Shaping an antibody against a pirin domain

A protein surface that mixes charged and greasy side chains sets a binder two tasks: to cover nonpolar groups, and to give polar ones new partners for the water they lose. The site here is such a surface, made mostly of strands, on a Pirin C-terminal domain-containing protein from Gammaproteobacteria.

Target: MRKTFEFEVKGHNVKITNSWFSGAKLYVNGDLKDTDKTRVARGDVALLATNLGEAGFLQIKPLSTPFTVEMDAYLVVGNNSEHVYSSHKQLNQ

Starting antibody Fv: VH: QVQLQESGAELVRPGASVKLSCKASGYIFTNYYMNWVKQRPGQGLEWIGNIFPFKGRINYNQKFKDKATLTVDKSSNTAYIQLSSPTSEDSAVYYCTREDYGFRYWGQGTTLTVSA VL: DIQLTQSPALMSASPGEKVTMTCSASSSVGYIYWYQQKPRSSPKPWIYLTSNLASGVPARFSGSGSGTSYSLTISSMEAEDAATYYCQQGSSTPYTFGGGTKLELK

Modelled complex:
Amino acid sequence: MRKTFEFEVKGHNVKITNSWFSGAKLYVNGDLKDTDKTRVARGDVALLATNLGEAGFLQIKPLSTPFTVEMDAYLVVGNNSEHVYSSHKQLNQ
Amino acid sequence: QVQLQESGAELVRPGASVKLSCKASGYIFTNYYMNWVKQRPGQGLEWIGNIFPFKGRINYNQKFKDKATLTVDKSSNTAYIQLSSPTSEDSAVYYCTREDYGFRYWGQGTTLTVSA
Amino acid sequence: DIQLTQSPALMSASPGEKVTMTCSASSSVGYIYWYQQKPRSSPKPWIYLTSNLASGVPARFSGSGSGTSYSLTISSMEAEDAATYYCQQGSSTPYTFGGGTKLELK
């Protein structure tokens, strides 16, 4: 079983795939940037991360539920962290 | 002014473990994977693996998993590759390279010669 | 593993000639990267994300392609373009390089 999360951040196309066989994979513009095979994620740790060049440092915090996995993404620039994507929460416009 | 400064050329006997270094400057060391690439004389490029200082994640090319050990020292912004039980097949130039839209920044290369 | 096959392995061109070399992937990739390498030097980033020129790369260079088929083109050969060119994929690990195309000045 595989779940896919896609979004855009500062002109970068971000894709995350998650499966129980292969774990989580983070792609930016089609390139594989990071992987993680943590079986239970609590939503408070950036288990996937990559640099987006001058746009900032992208951190992904997976959250395991009994039925699925959700993803939250944060863009870090200096001391500022912006919540830029959620698969399960509505973000501020 | 991203700079990757590699250690100097090495001449080693077969079987004598060797550790090569790559000191990074000009960027936030923990935010990027550091990659290692091998090039034998007159030949192409082989990706050995990478290490992500942010979380300690290491990925090896299966071909090199029993040959190379990748580590980092975050306090000195330095990445290392250790080669176990070197043979003549390990004689090559070893590059460290930082990914950012492909392998954008390269060290100058370290030549390893494994003598007979 | 995704294999990248570069063709031709060796070619020569006279100044002013158009040069095209190819990079074929064993399965689909998102983007291809190209590197130029001259003897006793580190590879230099040349083309990123298939078609974007790296800093300092002359406008006579271009890259194109999608899926499994990619190319690097020099619109008009210059002496300084004699080098070996490598393609590389980052879509899956292990990251892989093509075997290189050595371009010589005729």
């Amino acid at each position: 079983m595989r779940k896919t999360f896609e979004f855009e951040v500062k002109g970068h196309n971000v894709k995350i795939t998650n499966s129980w066989f292969s774990g989580a994979k983070l792609y930016v513009n089609g390139d594989l940037k990071d992987t993680d095979k943590t079986r239970v994620a609590r939503g408070d740790v950036a288990l996937l991360a990559t640099n987006l060049g001058e746009a900032g440092f992208l951190q992904i915090k997976p959250l395991s539920t009994p039925f699925t996995v959700e993803m939250d993404a944060y863009l870090v620039v200096g001391n500022n962290s912006e919540h830029v994507y959620s698969s399960h929460k509505q973000l501020n416009q | 002014q991203v700079q990757l400064q590699e250690s100097g050329a090495e001449l080693v006997r077969p079987g004598a473990s060797v550790k090569l270094s790559c000191k990074a400057s000009g960027y936030i060391f923990t935010n990027y994977y550091m990659n290692w690439v091998k090039q034998r004389p007159g030949q192409g490029l082989e990706w050995i693996g990478n290490i992500f200082p942010f979380k300690g994640r290491i990925n090896y090319n299966q071909k090199f998993k029993d040959k190379a050990t990748l580590t980092v020292d975050k306090s000195s912004n330095t990445a290392y590759i250790q080669l176990s039980s070197p043979t003549s097949e390990d004689s090559a130039v070893y590059y460290c390279t930082r990914e950012d839209y492909g392998f954008r920044y390269w060290g100058q290369g370290t030549t390893l010669t494994v003598s007979a | 593993d995704i294999q990248l096959t570069q063709s031709p392995a060796l070619m020569s061109a006279s100044p002013g000639e158009k040069v095209t070399m190819t990079c074929s992937a064993s399965s689909s990739v998102g983007y291809i990267y190209w590197y130029q390498q001259k003897p006793r030097s580190s590879p230099k980033p040349w083309i990123y994300l298939t078609s974007n020129l790296a800093s300092g790369v002359p406008a006579r260079f271009s890259g194109s392609g999608s899926g499994t088929s990619y190319s690097l083109t020099i619109s008009s050969m210059e002496a300084e373009d004699a080098a070996t060119y490598y393609c590389q994929q980052g879509s899956s690990t292990p990251y892989t390089f093509g075997g290189g195309t050595k371009l010589e000045l005729k």

HC and LC mark the binder's heavy and light chains, numbered sequentially along each. All structures and outcomes are computer predictions, not measurements, with binding judged by how a model scores the interface. Each step mutates the working design, the best so far, and is compared with it. At the outset, the model cannot place the antibody reliably on the target.

Problem 1. What follows from HC p.Phe52Pro, in CDR-H2?

Solution. The mutant is inferior by the score. Proline removes an aromatic ring and constrains the backbone, but neither version has a dependable pose, so contacts cannot explain the result.

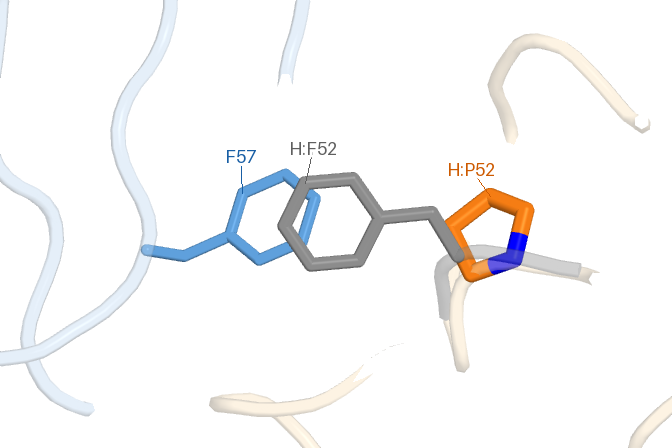
HC p.Phe52Pro near target Phe57, with the old binder laid onto the new pose, the old side chain gray, the new one orange and the target's residues blue. Only one of the repeated predictions is pictured each time, with dashes for its possible hydrogen bonds; the discussion ignores those that don't recur across predictions.

Problem 2. How does a polar residue fare there, with HC p.Phe52Asn?

Solution. It too is inferior, and the placement stays uncertain. Two unlike replacements suggest that the ring itself is useful, and HC Phe52 stays.

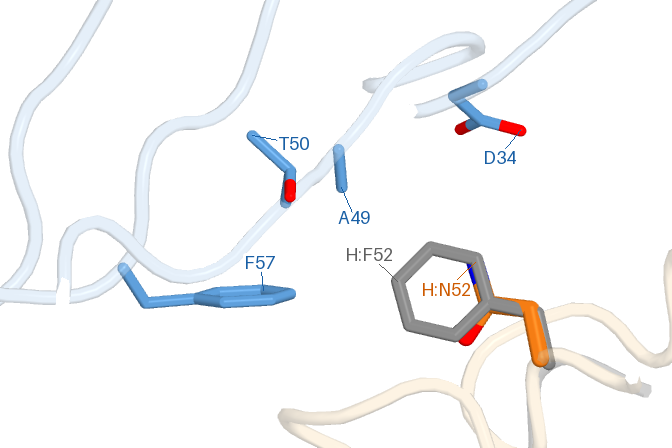
HC p.Phe52Asn with target Asp34, Ala49, Thr50 and Phe57.

Problem 3. What does HC p.Asn59Lys do, further along CDR-H2?

Solution. The score rates it inferior. A neutral amide becomes a long, positive side chain, but without a reliable pose its partners are unknown. The mutation is dropped.

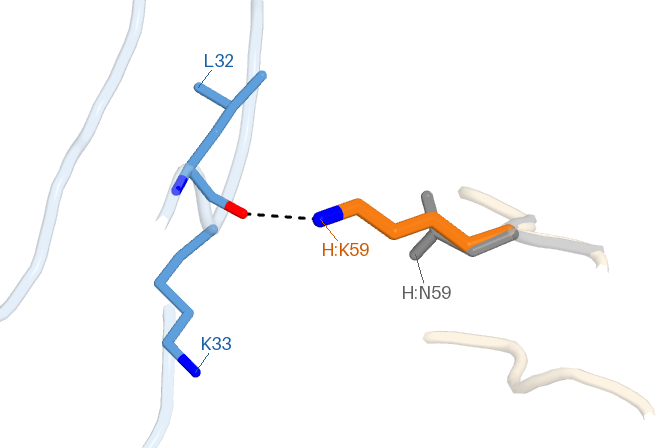
HC p.Asn59Lys near target Leu32 and Lys33, the old binder laid onto the new pose.

Problem 4. What comes of a negative charge in that loop, through HC p.Phe54Asp?

Solution. An inferior design results, still with no settled position. Aspartate is costly to bury where a ring is not, though that explanation is only conjecture here.

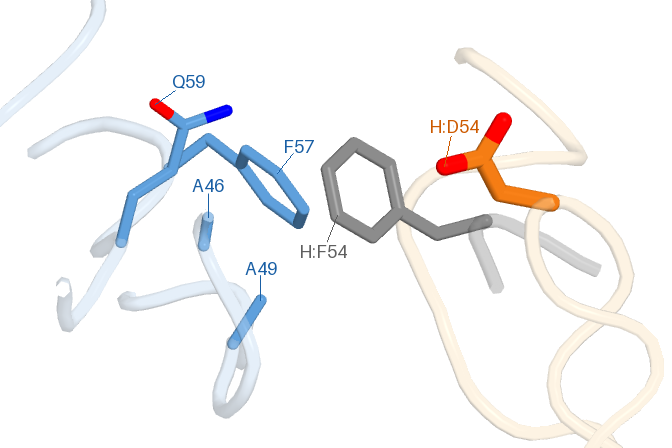
HC p.Phe54Asp with target Ala46, Ala49, Phe57 and Gln59.

Problem 5. And if the position stays nonpolar, with HC p.Phe54Met?

Solution. This is also inferior by the score, and the pose remains unresolved. Greasiness alone appears not to replace the ring, so the starting antibody is still the working design.

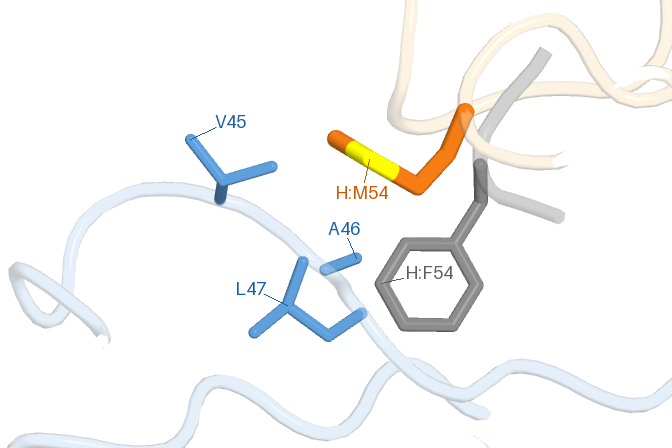
HC p.Phe54Met near target Val45, Ala46 and Leu47, the old binder overlaid on the new pose.

Problem 6. How does HC p.Tyr32Met + HC p.Lys55Ala, spanning CDR-H1 and CDR-H2, compare?

Solution. The pair is inferior and is set aside. It removes a phenol and a positive charge together, and with no trustworthy structure, neither loss can be singled out.

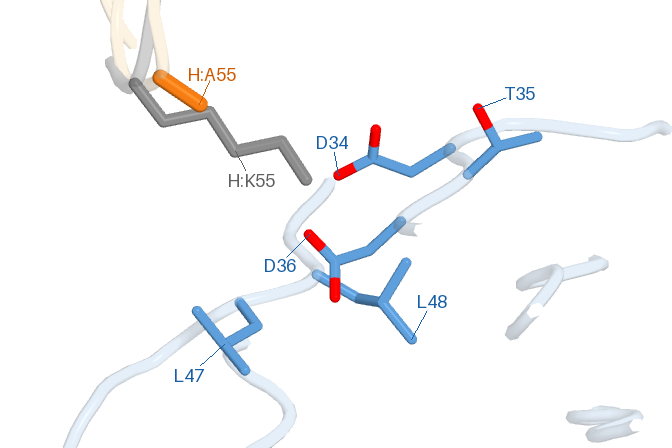
HC p.Lys55Ala with target Asp34, Thr35, Asp36, Leu47 and Leu48.

Problem 7. What happens with HC p.Lys55Phe, in CDR-H2?

Solution. The mutant is far superior by the score and becomes the working design. With lysine there is no reliable placement, whereas HC Phe55 lies against target Ala46, Leu47, Leu48 and Ala49. A broad hydrophobic ring probably anchors the loop on this nonpolar stretch, which offers little to a charged amine.

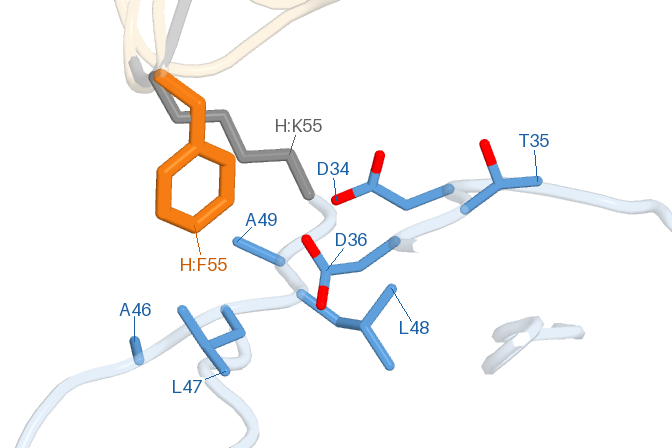
HC p.Lys55Phe with target Asp34 to Asp36 and Ala46 to Ala49.

Problem 8. What is the effect of HC p.Phe54Leu + LC p.Ser91Tyr, in CDR-H2 and CDR-L3?

Solution. It is far inferior, and neither mutation is kept. HC Leu54 still meets target Phe57. LC Ser91 grazes target Tyr27, Gly30, Asp31 and Leu32, while the bulkier tyrosine brushes only Tyr27 and Leu32.

Elsewhere, HC Asp100 gains a salt bridge to target Lys33, and HC Tyr101 reaches target Asn29 and Asp31. However, HC Phe52, LC Tyr31 and LC Tyr33 lose their packing against target Phe57, Asn29 and Asp31, respectively. The interface seems to shift, and either mutation could be responsible.

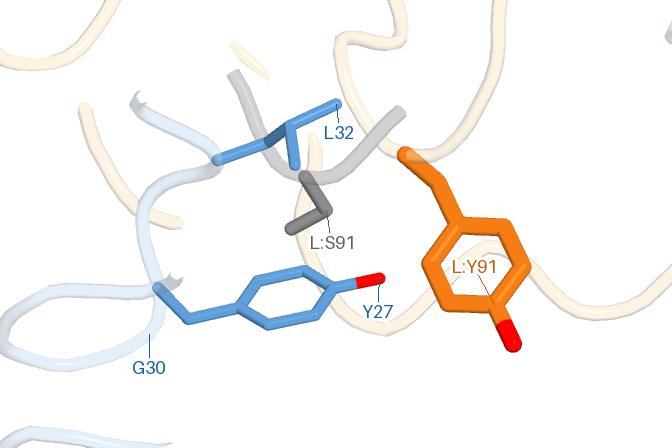
LC p.Ser91Tyr with target Tyr27, Gly30 and Leu32.

Problem 9. How does removing a methyl group from CDR-L3, by LC p.Thr93Ser, turn out?

Solution. By the score it is superior, and it is carried forward. Threonine and serine both only skim target Leu32, so the contacts do not explain the gain.

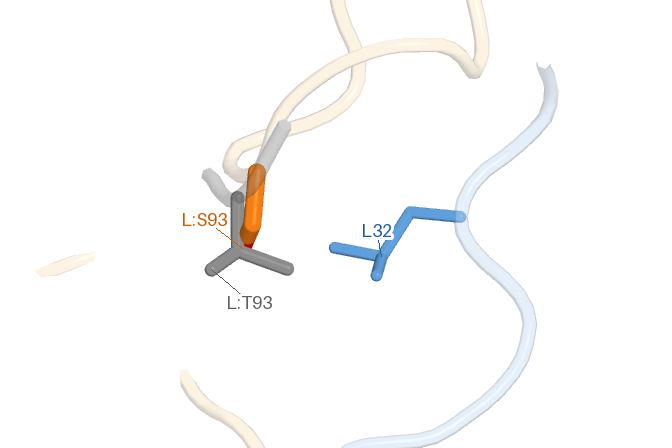
LC p.Thr93Ser beside target Leu32.

Problem 10. What about exchanging aromatics in CDR-H1 and CDR-L1, with HC p.Tyr33Phe + LC p.Tyr33Trp?

Solution. The result is far inferior, so both tyrosines stay. HC Tyr33 hydrogen-bonds to target Asp34, and LC Tyr33 to target Asp31. The replacements rest against the same aspartates but make neither bond. HC Arg57 also loses packing with target Asp36, while LC Tyr31 gains some with target Gly30. Covering carboxylates without donating a hydrogen bond is a likely cost, though each mutation's share is unknown.

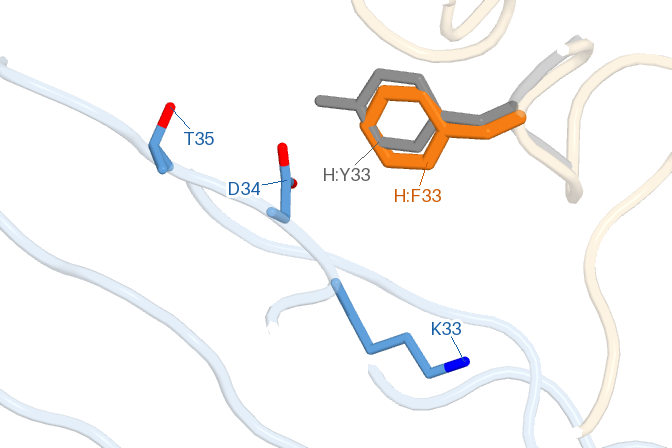
HC p.Tyr33Phe with target Lys33, Asp34 and Thr35.

Problem 11. How does a flexible chain compare with a ring in CDR-H2, in HC p.Phe55Met?

Solution. Methionine is inferior by the score and is not adopted. It keeps target Leu47 and Leu48 but loses Ala46 and Ala49, although HC Phe54 picks up target Ala46. The flat ring apparently covers this patch more fully.

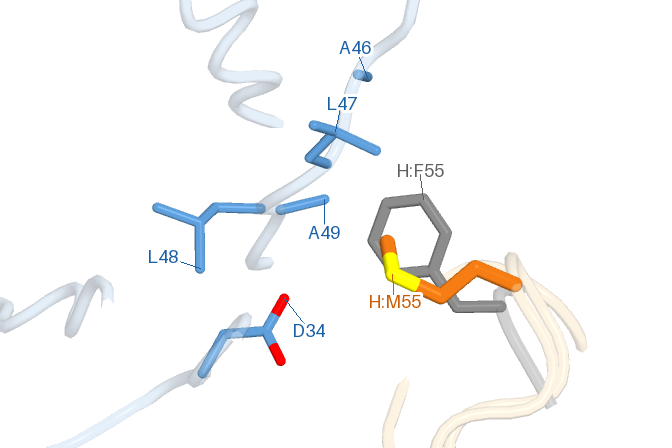
HC p.Phe55Met with target Asp34 and Ala46 to Ala49.

Problem 12. What does HC p.Asn31Ile do in CDR-H1?

Solution. It scores about level with the working design, which stands. The polar amide and the branched hydrocarbon both lean on target Phe57, and added hydrophobicity brings no evident benefit.

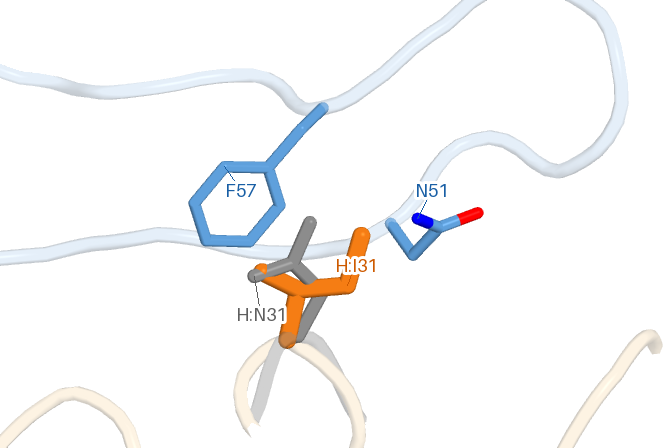
HC p.Asn31Ile with target Asn51 and Phe57.

Problem 13. And a longer, unbranched side chain, with HC p.Asn31Met?

Solution. The score is again essentially unchanged, and asparagine stays. Methionine makes the same contact with target Phe57, suggesting a position that tolerates varied chemistry.

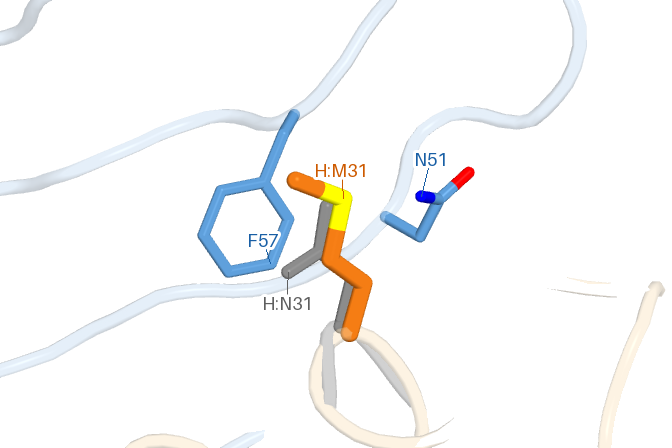
HC p.Asn31Met with target Asn51 and Phe57.

Problem 14. What follows from LC p.Gly90Pro + LC p.Tyr95Arg, both in CDR-L3?

Solution. The pair proves superior by the score and joins the working design. LC Pro90 keeps glycine's main-chain hydrogen bond with target Leu32 and adds packing against target Asp31. LC Arg95 bonds to the backbone of target Leu32, as the tyrosine does, while HC Glu99 loses its salt bridge to target Lys33. Proline may stiffen the loop, and arginine may suit the site's acidic residues, but neither is tested alone.

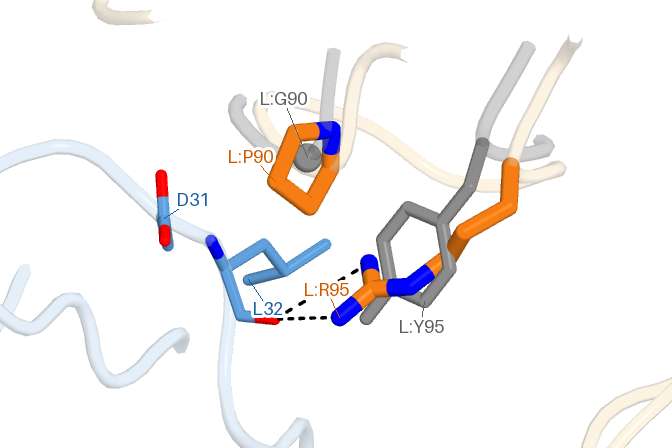
LC p.Gly90Pro + LC p.Tyr95Arg with target Asp31 and Leu32.

Problem 15. How does HC p.Tyr32Ala + LC p.Pro90Asp, in CDR-H1 and CDR-L3, fare?

Solution. It comes out inferior and is discarded. HC Tyr32 touches and hydrogen-bonds to target Asn51, whereas alanine has no lasting contact. LC Asp90 gives up proline's packing and backbone bond, and puts a negative charge near target Asp31.

HC Arg57 also loses contacts with target Thr35 and Asp36. New packing of HC Phe54 on target Gln59 and HC Tyr101 on target Asn29 does not compensate, nor does a salt bridge from HC Asp100 to target Lys33. Both charge repulsion and the missing tyrosine are plausible causes.

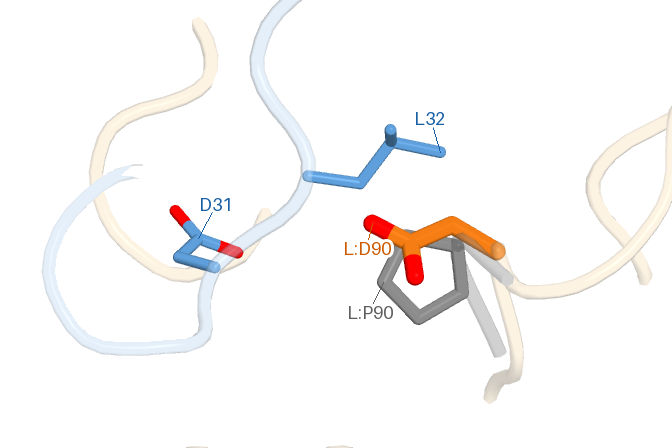
LC p.Pro90Asp near target Asp31 and Leu32, the old binder laid onto the new pose.

Problem 16. What does a small polar residue do in CDR-H2, with HC p.Phe54Thr?

Solution. The score finds it far inferior, and phenylalanine stays. The ring rests against target Phe57, while threonine holds no steady contact. Together with the earlier substitutions here, this single change suggests that contact between the two aromatic rings matters.

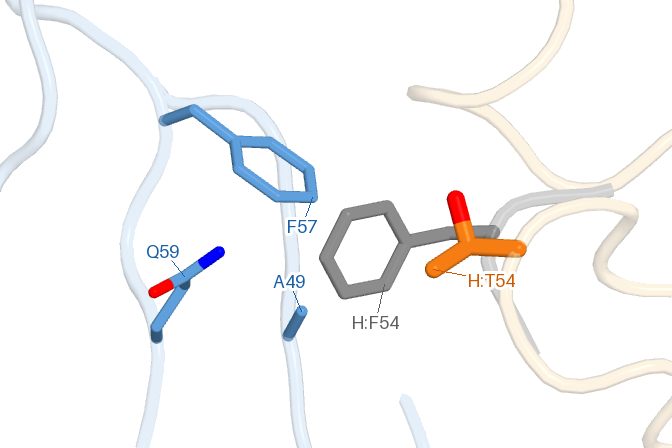
HC p.Phe54Thr with target Ala49, Phe57 and Gln59.

Problem 17. What comes of LC p.Leu49Met + LC p.Ser92Asn, in CDR-L2 and CDR-L3?

Solution. It roughly ties with the working design and is not kept. LC Met49 settles against target Asn29, which leucine only grazes, and LC Asn92 skims target Leu32 just as serine does. Both positions seem peripheral.

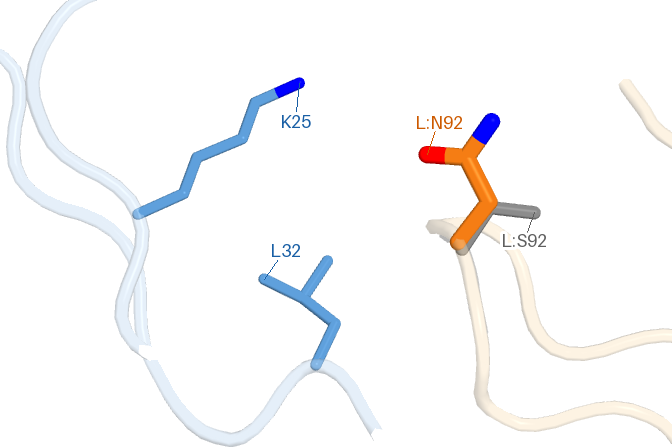
LC p.Ser92Asn with target Lys25 and Leu32.

The best design overall comes from step 14 and carries HC p.Lys55Phe + LC p.Gly90Pro + LC p.Thr93Ser + LC p.Tyr95Arg. It is far superior to the start by the score, and its interface is predicted with confidence.

Final design: VH: QVQLQESGAELVRPGASVKLSCKASGYIFTNYYMNWVKQRPGQGLEWIGNIFPFFGRINYNQKFKDKATLTVDKSSNTAYIQLSSPTSEDSAVYYCTREDYGFRYWGQGTTLTVSA VL: DIQLTQSPALMSASPGEKVTMTCSASSSVGYIYWYQQKPRSSPKPWIYLTSNLASGVPARFSGSGSGTSYSLTISSMEAEDAATYYCQQPSSSPRTFGGGTKLELK

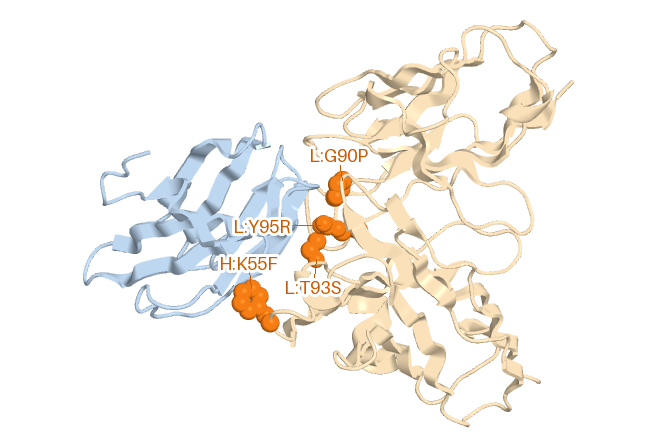
The final complex, with the target pale blue, the binder pale orange and side chains that differ from the start as orange spheres.

The predictions favor an aromatic CDR-H2 over the target's nonpolar patch. HC Phe55 covers target Ala46 to Ala49, and HC Phe52 and HC Phe54 both meet target Phe57. For the polar residues, they favor hydrogen-bonding tyrosines: HC Tyr33 at target Asp34, LC Tyr33 at target Asp31 and HC Tyr32 at target Asn51, although these are only mutated in pairs. Two untested residues also carry the modelled interface: HC Arg57 forms salt bridges with target Asp34 and Asp36, and HC Tyr101 bonds to target His12. In CDR-L3, the predictions prefer LC Ser93, along with the pair of LC Pro90 and LC Arg95, which holds the backbone of target Leu32.

HC position 31 appears tolerant, as do LC positions 49 and 92. For predicted binding, the changes to avoid are replacing the CDR-H2 rings with nonaromatic side chains and, on the evidence of paired mutations, removing the hydroxyls that serve the target's aspartates or placing a negative charge beside target Asp31.